Scientist: This site mixes exposed hydrophobic side chains with lysines, arginine and glutamates. How does a nanobody cover the greasy parts while accommodating the charges beside them? The target is a VapC family toxin of a type II toxin-antitoxin system, from an unclassified Anabaena.

Target sequence: MKSEIIIDTSPLVAFIDKSDNFHEWTVEKWKNSRPPLFTCEAVIAESGFLLQNVHGGESAILSLLEAEVIKIPFNLSEEVTVIKQLMQQYQFPCL

Starting nanobody: EVQLVESGGGLVQAGGSLRLSCAASGFTISNSFVYWYRQAPGKEREWVAAIYPGGITNYADSVKGRFTISRDNSKNTVYLQMNSLKPEDTAVYYCNVLDLDSEDGVKSYWGQGTQVTVSS

Co-folded model of the target and the binder:
């Protein structure tokens, strides 16, 4: 069974925003991850809002999704466990 | 113009080897995140291997020990050496480059894919 990794708003924003105080640390931690990193629509929307004043920030989110480096799990037959974990762990509607 | 061109695919017998290439033009690959993915007929695309800035590598469990990803900065090219190939490795293989230094922040580029077919 694969170990599923979930990414939240803070590390996603820190990865994209080079001026973030944790940017370099986040990039180094990213190098230890295996794609995809799972997330949800709420995290994507929040990250987009926080990055709206960062040049290229919103389009960077789309680039990560296009690269399949981050993924919103919509295949219920194969991703139900990950979806349940997101809903339980973060106690908010990721869907 | 930015281009990624995969090559090196083909038909090979089980137990054989192939080396795939992903050659980049229009940008420098040396400080990019580079991923290999594969997609078998009727299946979702799956991640296979990655090489990160600084030469750090990571592999899917299904290929670890059999596949080796490497980068030659002088040729602006990433390679995937595939050894001990199995019929379940049959797929179209794609390289993806995540360029963090793009003028538009982070940019993703995909190659066209190269077919690998492993016969038993």
């Amino acid at each position: 069974m694969k170990s599923e990794i979930i990414i939240d708003t803070s590390p996603l924003v820190a990865f994209i925003d080079k001026s973030d105080n944790f940017h370099e640390w986040t990039v180094e931690k990213w190098k230890n991850s295996r794609p995809p990193l799972f997330t949800c629509e709420a995290v994507i929307a929040e990250s987009g809002f926080l990055l709206q004043n960062v040049h290229g920030g919103e389009s960077a989110i789309l680039s990560l999704l296009e690269a399949e480096v981050i993924k919103i799990p919509f295949n219920l037959s194969e991703e139900v466990t990950v979806i349940k974990q997101l809903m339980q762990q973060y106690q908010f509607p990721c869907l | 113009e930015v281009q990624l061109v995969e090559s090196g695919g083909g038909l090979v017998q089980a137990g054989g080897s192939l080396r795939l290439s992903c050659a980049a033009s229009g940008f420098t690959i040396s400080n990019s995140f580079v991923y290999w993915y594969r997609q078998a007929p009727g299946k979702e695309r799956e991640w296979v291997a990655a090489i990160y800035p600084g030469g750090i590598t990571n592999y899917a469990d299904s290929v670890k020990g059999r596949f080796t990803i490497s980068r030659d900065n002088s040729k602006n090219t990433v390679y995937l050496q595939m050894n001990s190939l199995k019929p379940e490795d049959t797929a179209v293989y794609y390289c993806n480059v995540l360029d963090l230094d793009s003028e538009d922040g982070v940019k993703s580029y995909w190659g066209q894919g190269t077919q690998v077919t492993v016969s038993s």

Colleague: All structures and binding outcomes here are computed, not measured. Numbering runs sequentially along each chain, without an antibody scheme. Each mutant is built on the reference, the best design so far, and compared with it.

Scientist: What do the binder substitutions Tyr52Arg and Asp101Leu do together?

Colleague: The predicted effect is strongly negative. In the reference, Tyr52 in CDR2 lies against target Lys31 and hydrogen-bonds to the target's Ser33 backbone, while Asp101 in CDR3 pairs with target Lys18. Arginine may be repelled by Lys31, and leucine cannot form a salt bridge, but the mutant has no reliable pose to confirm either explanation.

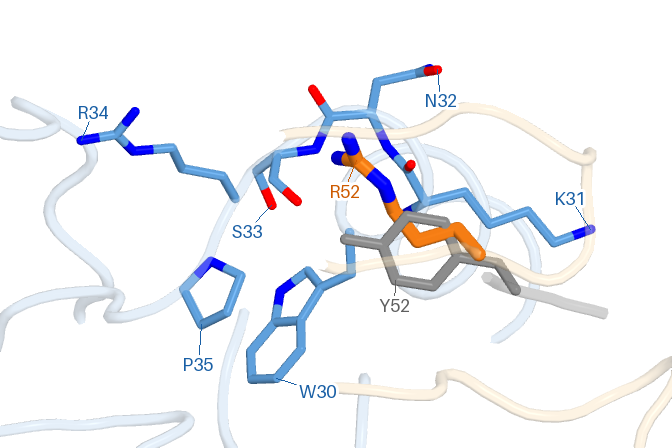
Tyr52Arg near target Lys31, Ser33 and Arg34, with the old side chain gray, the new one orange and target residues blue. Only one of the repeated predictions is pictured each time, with dashes for its possible hydrogen bonds; the text goes by what most predictions agree on, which may be fewer bonds.

Scientist: What about Asn96Asp with Lys107Ala, both in CDR3?

Colleague: That mutant is inferior by the score. Asn96 rests on target Ala67, and Lys107 only grazes target Ser63. The new pose is uncertain, though adding an acid and removing a base could be unfavorable near the target's Glu66 and Glu68.

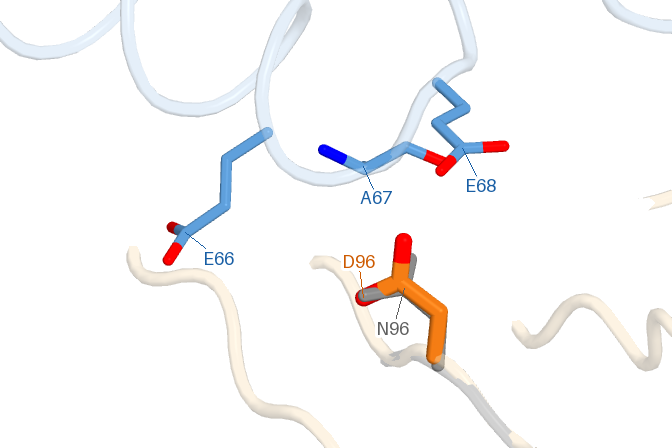
Asn96Asp laid onto the earlier pose, beside target Glu66, Ala67 and Glu68.

Scientist: And Tyr59Leu with Asn96Ile?

Colleague: The predicted effect is positive, and this becomes the reference. Binder position 59, in CDR2, just brushes target Arg34 either way. Ile96 offers target Ala67 a nonpolar partner, Leu98 gains target Ala67 and Val69, and Tyr37 bonds to the target's Glu68 backbone, although CDR2 loses hydrogen bonds. Neither substitution can be credited alone.

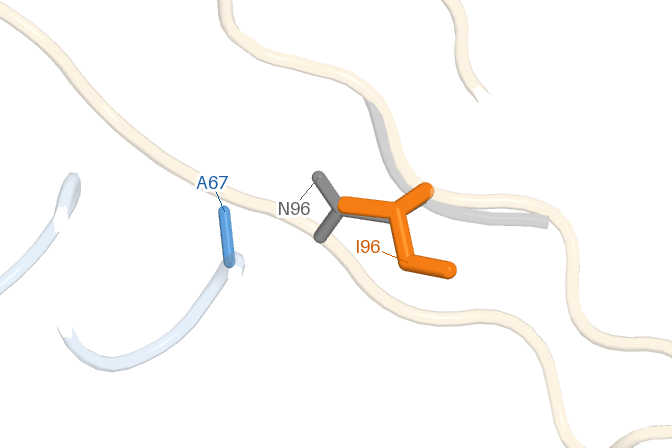
Asn96Ile beside target Ala67.

Scientist: How does Val106Thr with Lys107Tyr fare?

Colleague: By the score, it is inferior. Val106 in CDR3 sits on target Ala60, with its backbone bonded to target Ser63; the more polar threonine holds no lasting contact. Tyr107 reaches target His55, Gly56 and Ala60, but that apparently fails to compensate, and other CDR3 contacts slip.

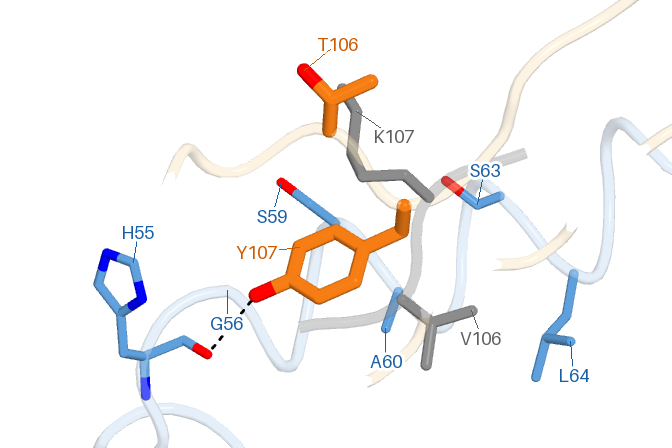
Lys107Tyr and Val106Thr near target His55, Gly56, Ala60 and Ser63.

Scientist: What about Val106Met alone?

Colleague: The predicted effect is neutral, so the reference stays. Methionine keeps valine's contacts and extends to target Phe15 and Leu64, but binder Leu100 loses Phe15. One hydrophobic contact may simply replace another.

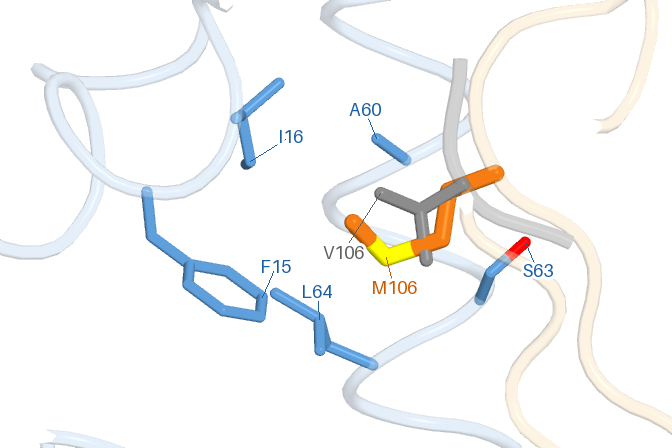
Val106Met among target Phe15, Ala60, Ser63 and Leu64.

Scientist: And Glu103Asp, in the same loop?

Colleague: It is level with the reference by the score. Either residue bonds to target His55 through its own backbone, which probably makes side-chain length unimportant here.

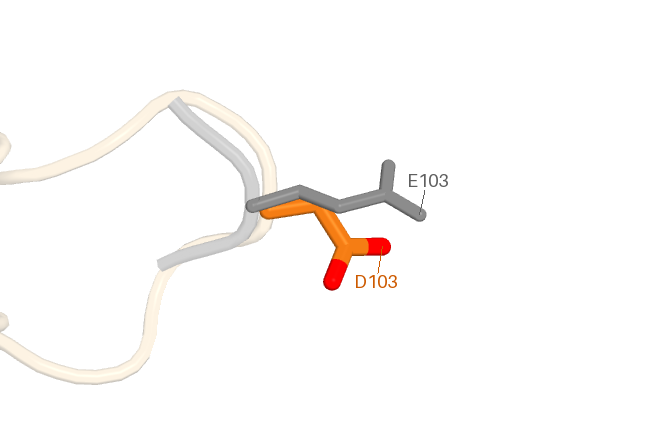
Glu103Asp, with no target residue near enough to be drawn.

Scientist: What happens with Pro53Leu and Asp104Ser?

Colleague: The score makes this mutant far inferior. Pro53 in CDR2 and Asp104 in CDR3 only skim the target, whereas Leu53 presses on target Lys31 and Ser104 on target His55. Meanwhile Glu103 loses its bond to His55, and Leu98 and Val106 give up target Val69 and Ala60. With other contacts gained, the size of the drop is not well explained.

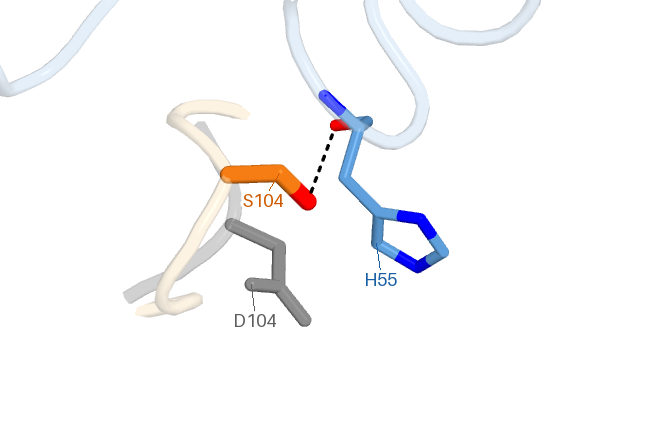
Asp104Ser beside target His55, with the old binder laid onto the new pose.

Scientist: And Leu98Ile with Gly105Tyr, both in CDR3?

Colleague: Their predicted effect is negative. Leu98 spans target Leu64, Ala67 and Val69; isoleucine, branching closer to the backbone, misses Ala67. Tyr105 covers target Gly56 and Ser59, but Glu103 loses its bond to target His55. Replacing a flexible glycine may reshape the loop.

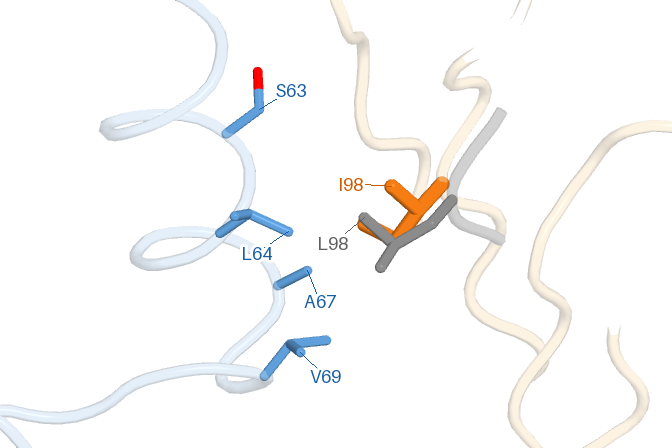
Leu98Ile facing target Leu64, Ala67 and Val69.

Scientist: How about Tyr35Leu with Ser108Trp?

Colleague: Here the predicted effect is large and negative. Binder Tyr35 in CDR1 covers target Pro35 and Val69, and Ser108 in CDR3 hydrogen-bonds to target Ser63 and Glu66. No dependable pose emerges, but leucine offers less surface than tyrosine, and tryptophan may overcrowd serine's place.

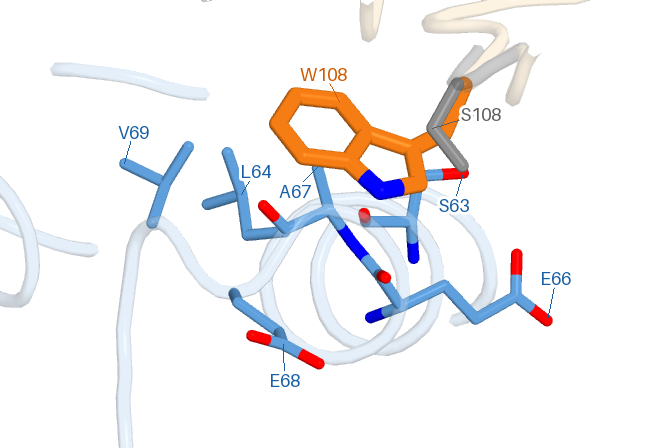
Ser108Trp laid onto the earlier pose, near target Ser63, Glu66 and Ala67.

Scientist: And Asp101Tyr with Ser108Asp?

Colleague: This pair is much inferior by the score. Tyrosine cannot keep the salt bridge to target Lys18, and Asp108 would put a negative charge where serine bonds to target Glu66. That repulsion is only an inference, since the mutant's placement is uncertain.

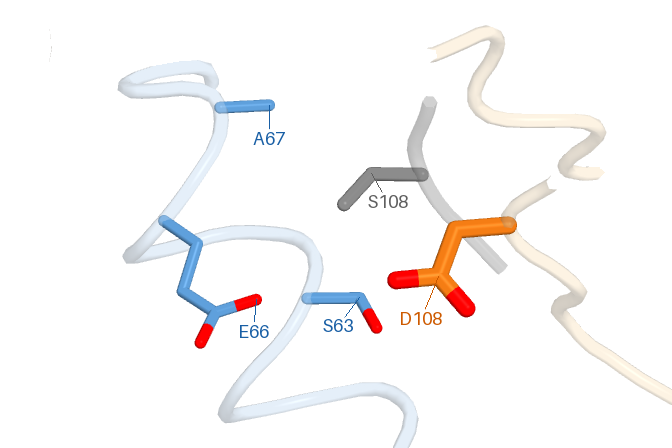
Ser108Asp near target Ser63, Glu66 and Ala67.

Scientist: What does Glu103Asp do alongside Val106Ile?

Colleague: The mutant is superior by the score and takes over as the reference. Asp103 keeps the backbone bond to target His55. Ile106 retains valine's contacts and adds packing against target Phe15 and Ser63, though Ser108 loses its bond to Ser63. Since Glu103Asp alone is neutral, isoleucine is the likelier cause. Unlike methionine, it reaches Phe15 without costing Leu100 that contact.

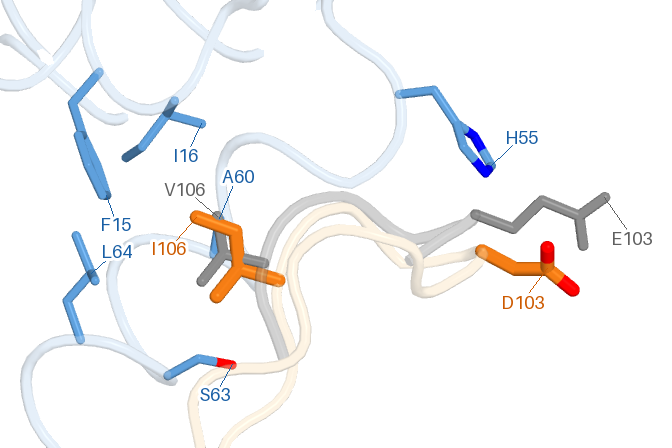
Val106Ile and Glu103Asp near target Phe15, His55, Ala60 and Ser63.

Scientist: What about Leu98Ala with Ser108Gly?

Colleague: The predicted effect is sharply negative. Alanine is probably too short to span target Leu64, Ala67 and Val69, and glycine has no hydroxyl for target Glu66. The model finds no trustworthy pose, and the two losses cannot be separated.

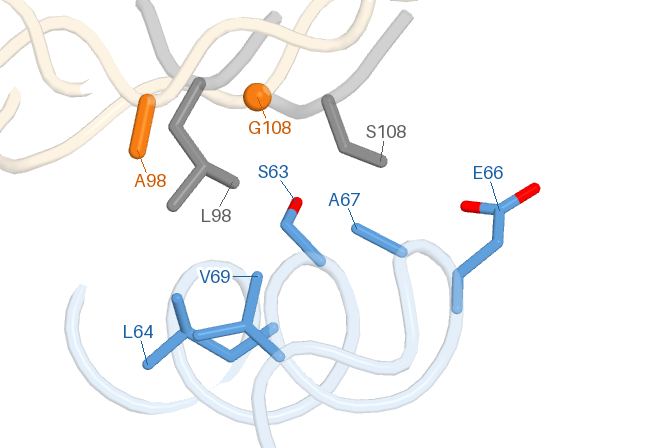
Leu98Ala and Ser108Gly near target Ser63, Leu64, Glu66, Ala67 and Val69.

Scientist: And Tyr35Trp with Tyr52His?

Colleague: By the score, that is far inferior. Trp35 still covers target Pro35 and Val69, and His52 still meets target Lys31. Elsewhere, framework Glu44 loses its salt bridge to target Lys71, and Asn58 its bond to target Ser33, while CDR3 contacts rearrange. Different ring shapes may shift the binder, but the local contacts do not explain the drop.

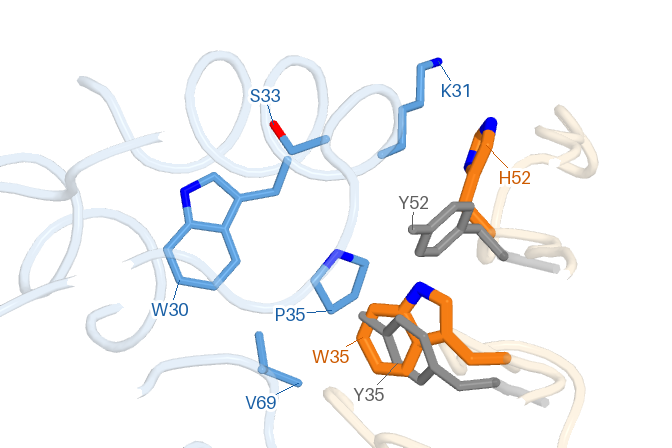
Tyr35Trp and Tyr52His near target Trp30, Lys31, Pro35 and Val69.

Scientist: What does Pro53Asp do?

Colleague: Its predicted effect is positive, making it the new reference. Proline hardly reaches target Lys31, whereas aspartate forms a salt bridge with it. Binder Tyr35 also gains a hydrogen bond to target Trp30, and Asp101 pairs with target Lys18. This substitution earns the credit alone, plausibly by complementing the lysine's charge, which leucine cannot do.

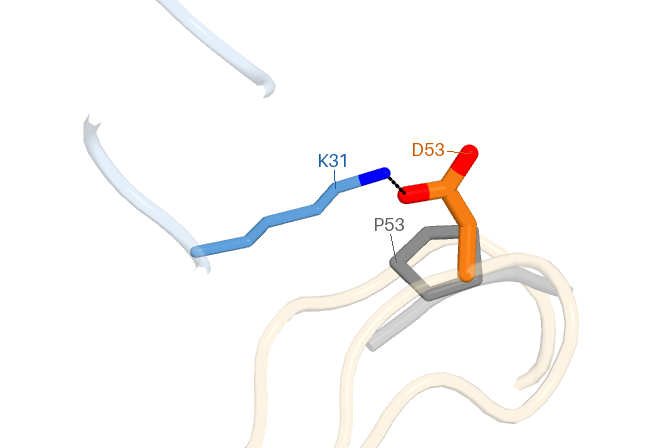
Pro53Asp beside target Lys31.

Scientist: And Asp101Asn with Asp104Ser?

Colleague: The predicted effect is essentially nil. Asn101 gives up the salt bridge to target Lys18, and Ser104 lacks the backbone bond that Asp104 now makes to target Ser59. Both therefore seem dispensable here. This also casts suspicion on Leu53 in the earlier Ser104 mutant, although the background differs.

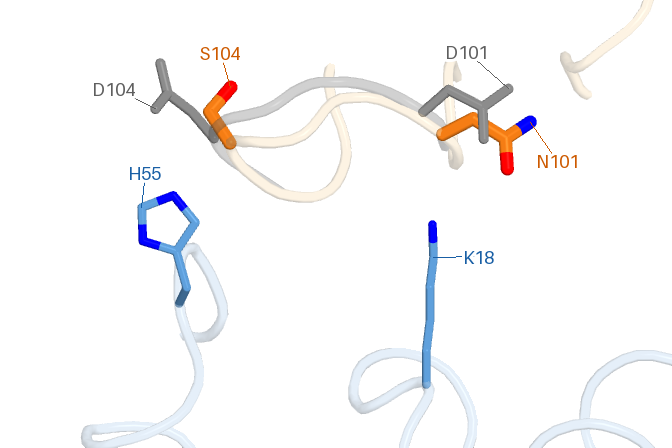
Asp104Ser and Asp101Asn near target Lys18 and His55.

Scientist: How about Asn31Asp with Ile96Asn?

Colleague: The score puts it about even with the reference. Binder position 31, in CDR1, makes no persistent target contact either way. Asn96 still rests on target Ala67, though Tyr37 and Ser108 lose hydrogen bonds to target Glu68 and Glu66, respectively.

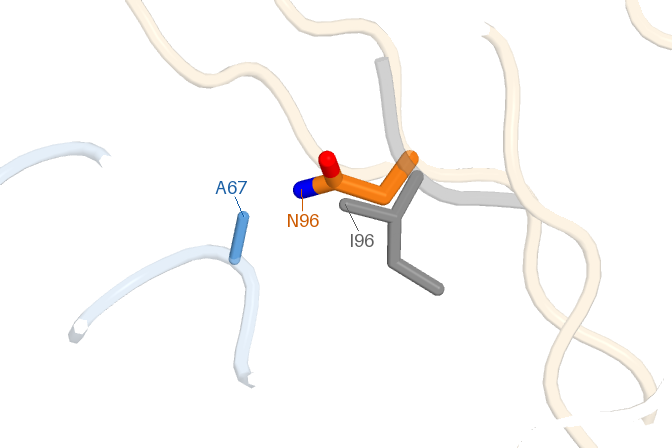
Ile96Asn beside target Ala67, in the mutant that also carries Asn31Asp.

Scientist: And Ile96Asn by itself?

Colleague: The predicted effect is negligible, and Ile96 stays. Contact with target Ala67 persists, and the same hydrogen bonds disappear. Isoleucine is apparently unnecessary in this background, which cautions against crediting it for the earlier gain with Tyr59Leu.

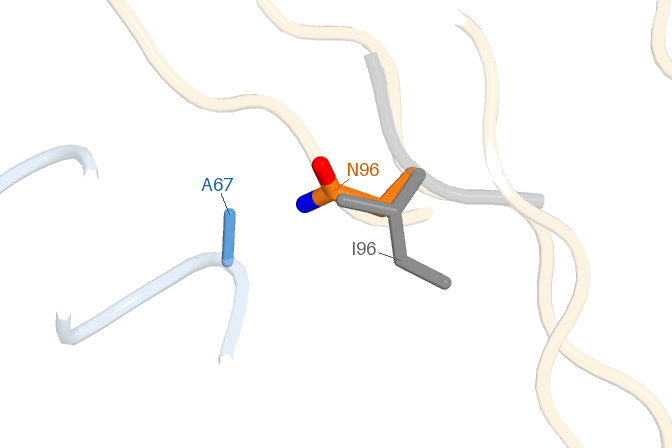
Ile96Asn alone, beside target Ala67.

Scientist: What about Phe33Val with Asp101Leu?

Colleague: That mutant is inferior by a wide margin in the score. Binder Phe33 in CDR1 nestles against target Phe15, Trp30 and Lys31; valine keeps none of those contacts. Leu101 loses the salt bridge to target Lys18. Because Asn101 is tolerated without that bridge, the missing ring is the stronger suspect, though a greasy residue at 101 may also hurt.

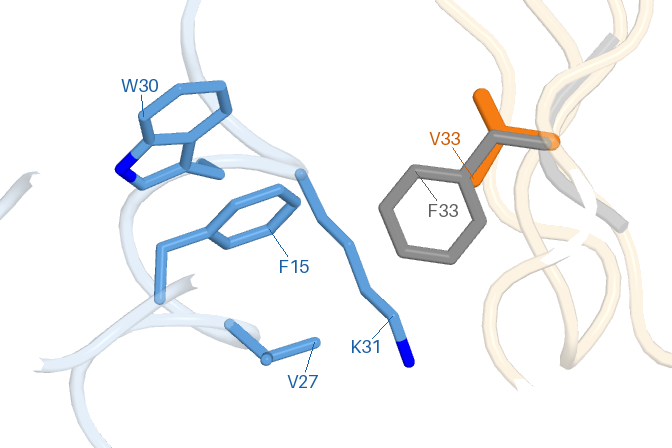
Phe33Val facing target Phe15, Val27, Trp30 and Lys31.

Scientist: And Asp103Glu with Ile106Pro?

Colleague: The predicted effect is negative. Proline keeps target Ala60 and the backbone bond to target Ser63 but no longer reaches target Phe15. Glu103 loses the bond to target His55, and Leu98 leaves target Ala67 and Val69. Since the two acids are interchangeable in an earlier mutant, proline's short, rigid ring is the likelier cause.

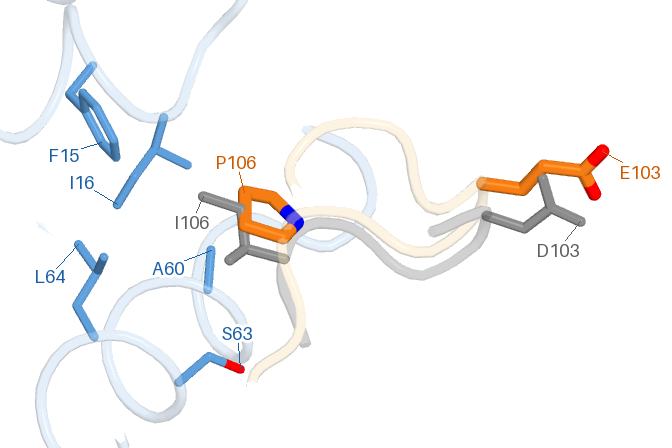
Ile106Pro and Asp103Glu, with target Phe15, Ala60, Ser63 and Leu64.

Scientist: Which design comes out best overall?

Colleague: The one carrying Pro53Asp, Tyr59Leu, Asn96Ile, Glu103Asp and Val106Ile. It is far superior to the start by the score, and its interface is predicted with confidence.

Final nanobody: EVQLVESGGGLVQAGGSLRLSCAASGFTISNSFVYWYRQAPGKEREWVAAIYDGGITNLADSVKGRFTISRDNSKNTVYLQMNSLKPEDTAVYYCIVLDLDSDDGIKSYWGQGTQVTVSS

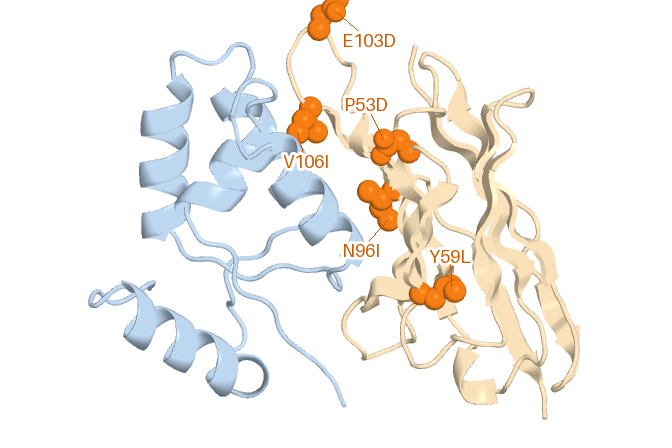
The whole final complex, with the target pale blue, the binder pale orange and side chains that differ from the start as orange spheres.

Scientist: So what does this target want from a binder?

Colleague: The predictions favor hydrophobic cover with well-placed polar partners. The clearest preferences are aspartate at binder position 53, facing target Lys31, and isoleucine at 106, against target Phe15 and Ala60.

They also favor keeping Phe33 against target Phe15 and Trp30, Tyr35 over target Pro35 and Val69, Tyr52 along target Lys31, Leu98 across target Leu64, Ala67 and Val69, and a small hydroxyl at 108 for target Glu66. That evidence comes from paired substitutions, so individual contributions remain uncertain. Framework Tyr37, Glu44, Arg45, Trp47 and Trp110 also contact the target in the model, but are untested.

Binder positions 31, 96, 101, 103 and 104 tolerate certain polar replacements. The predictions argue against shrinking the hydrophobic anchors, putting threonine or proline at 106, crowding position 108, or placing like charges beside the target's Lys31 and Glu66.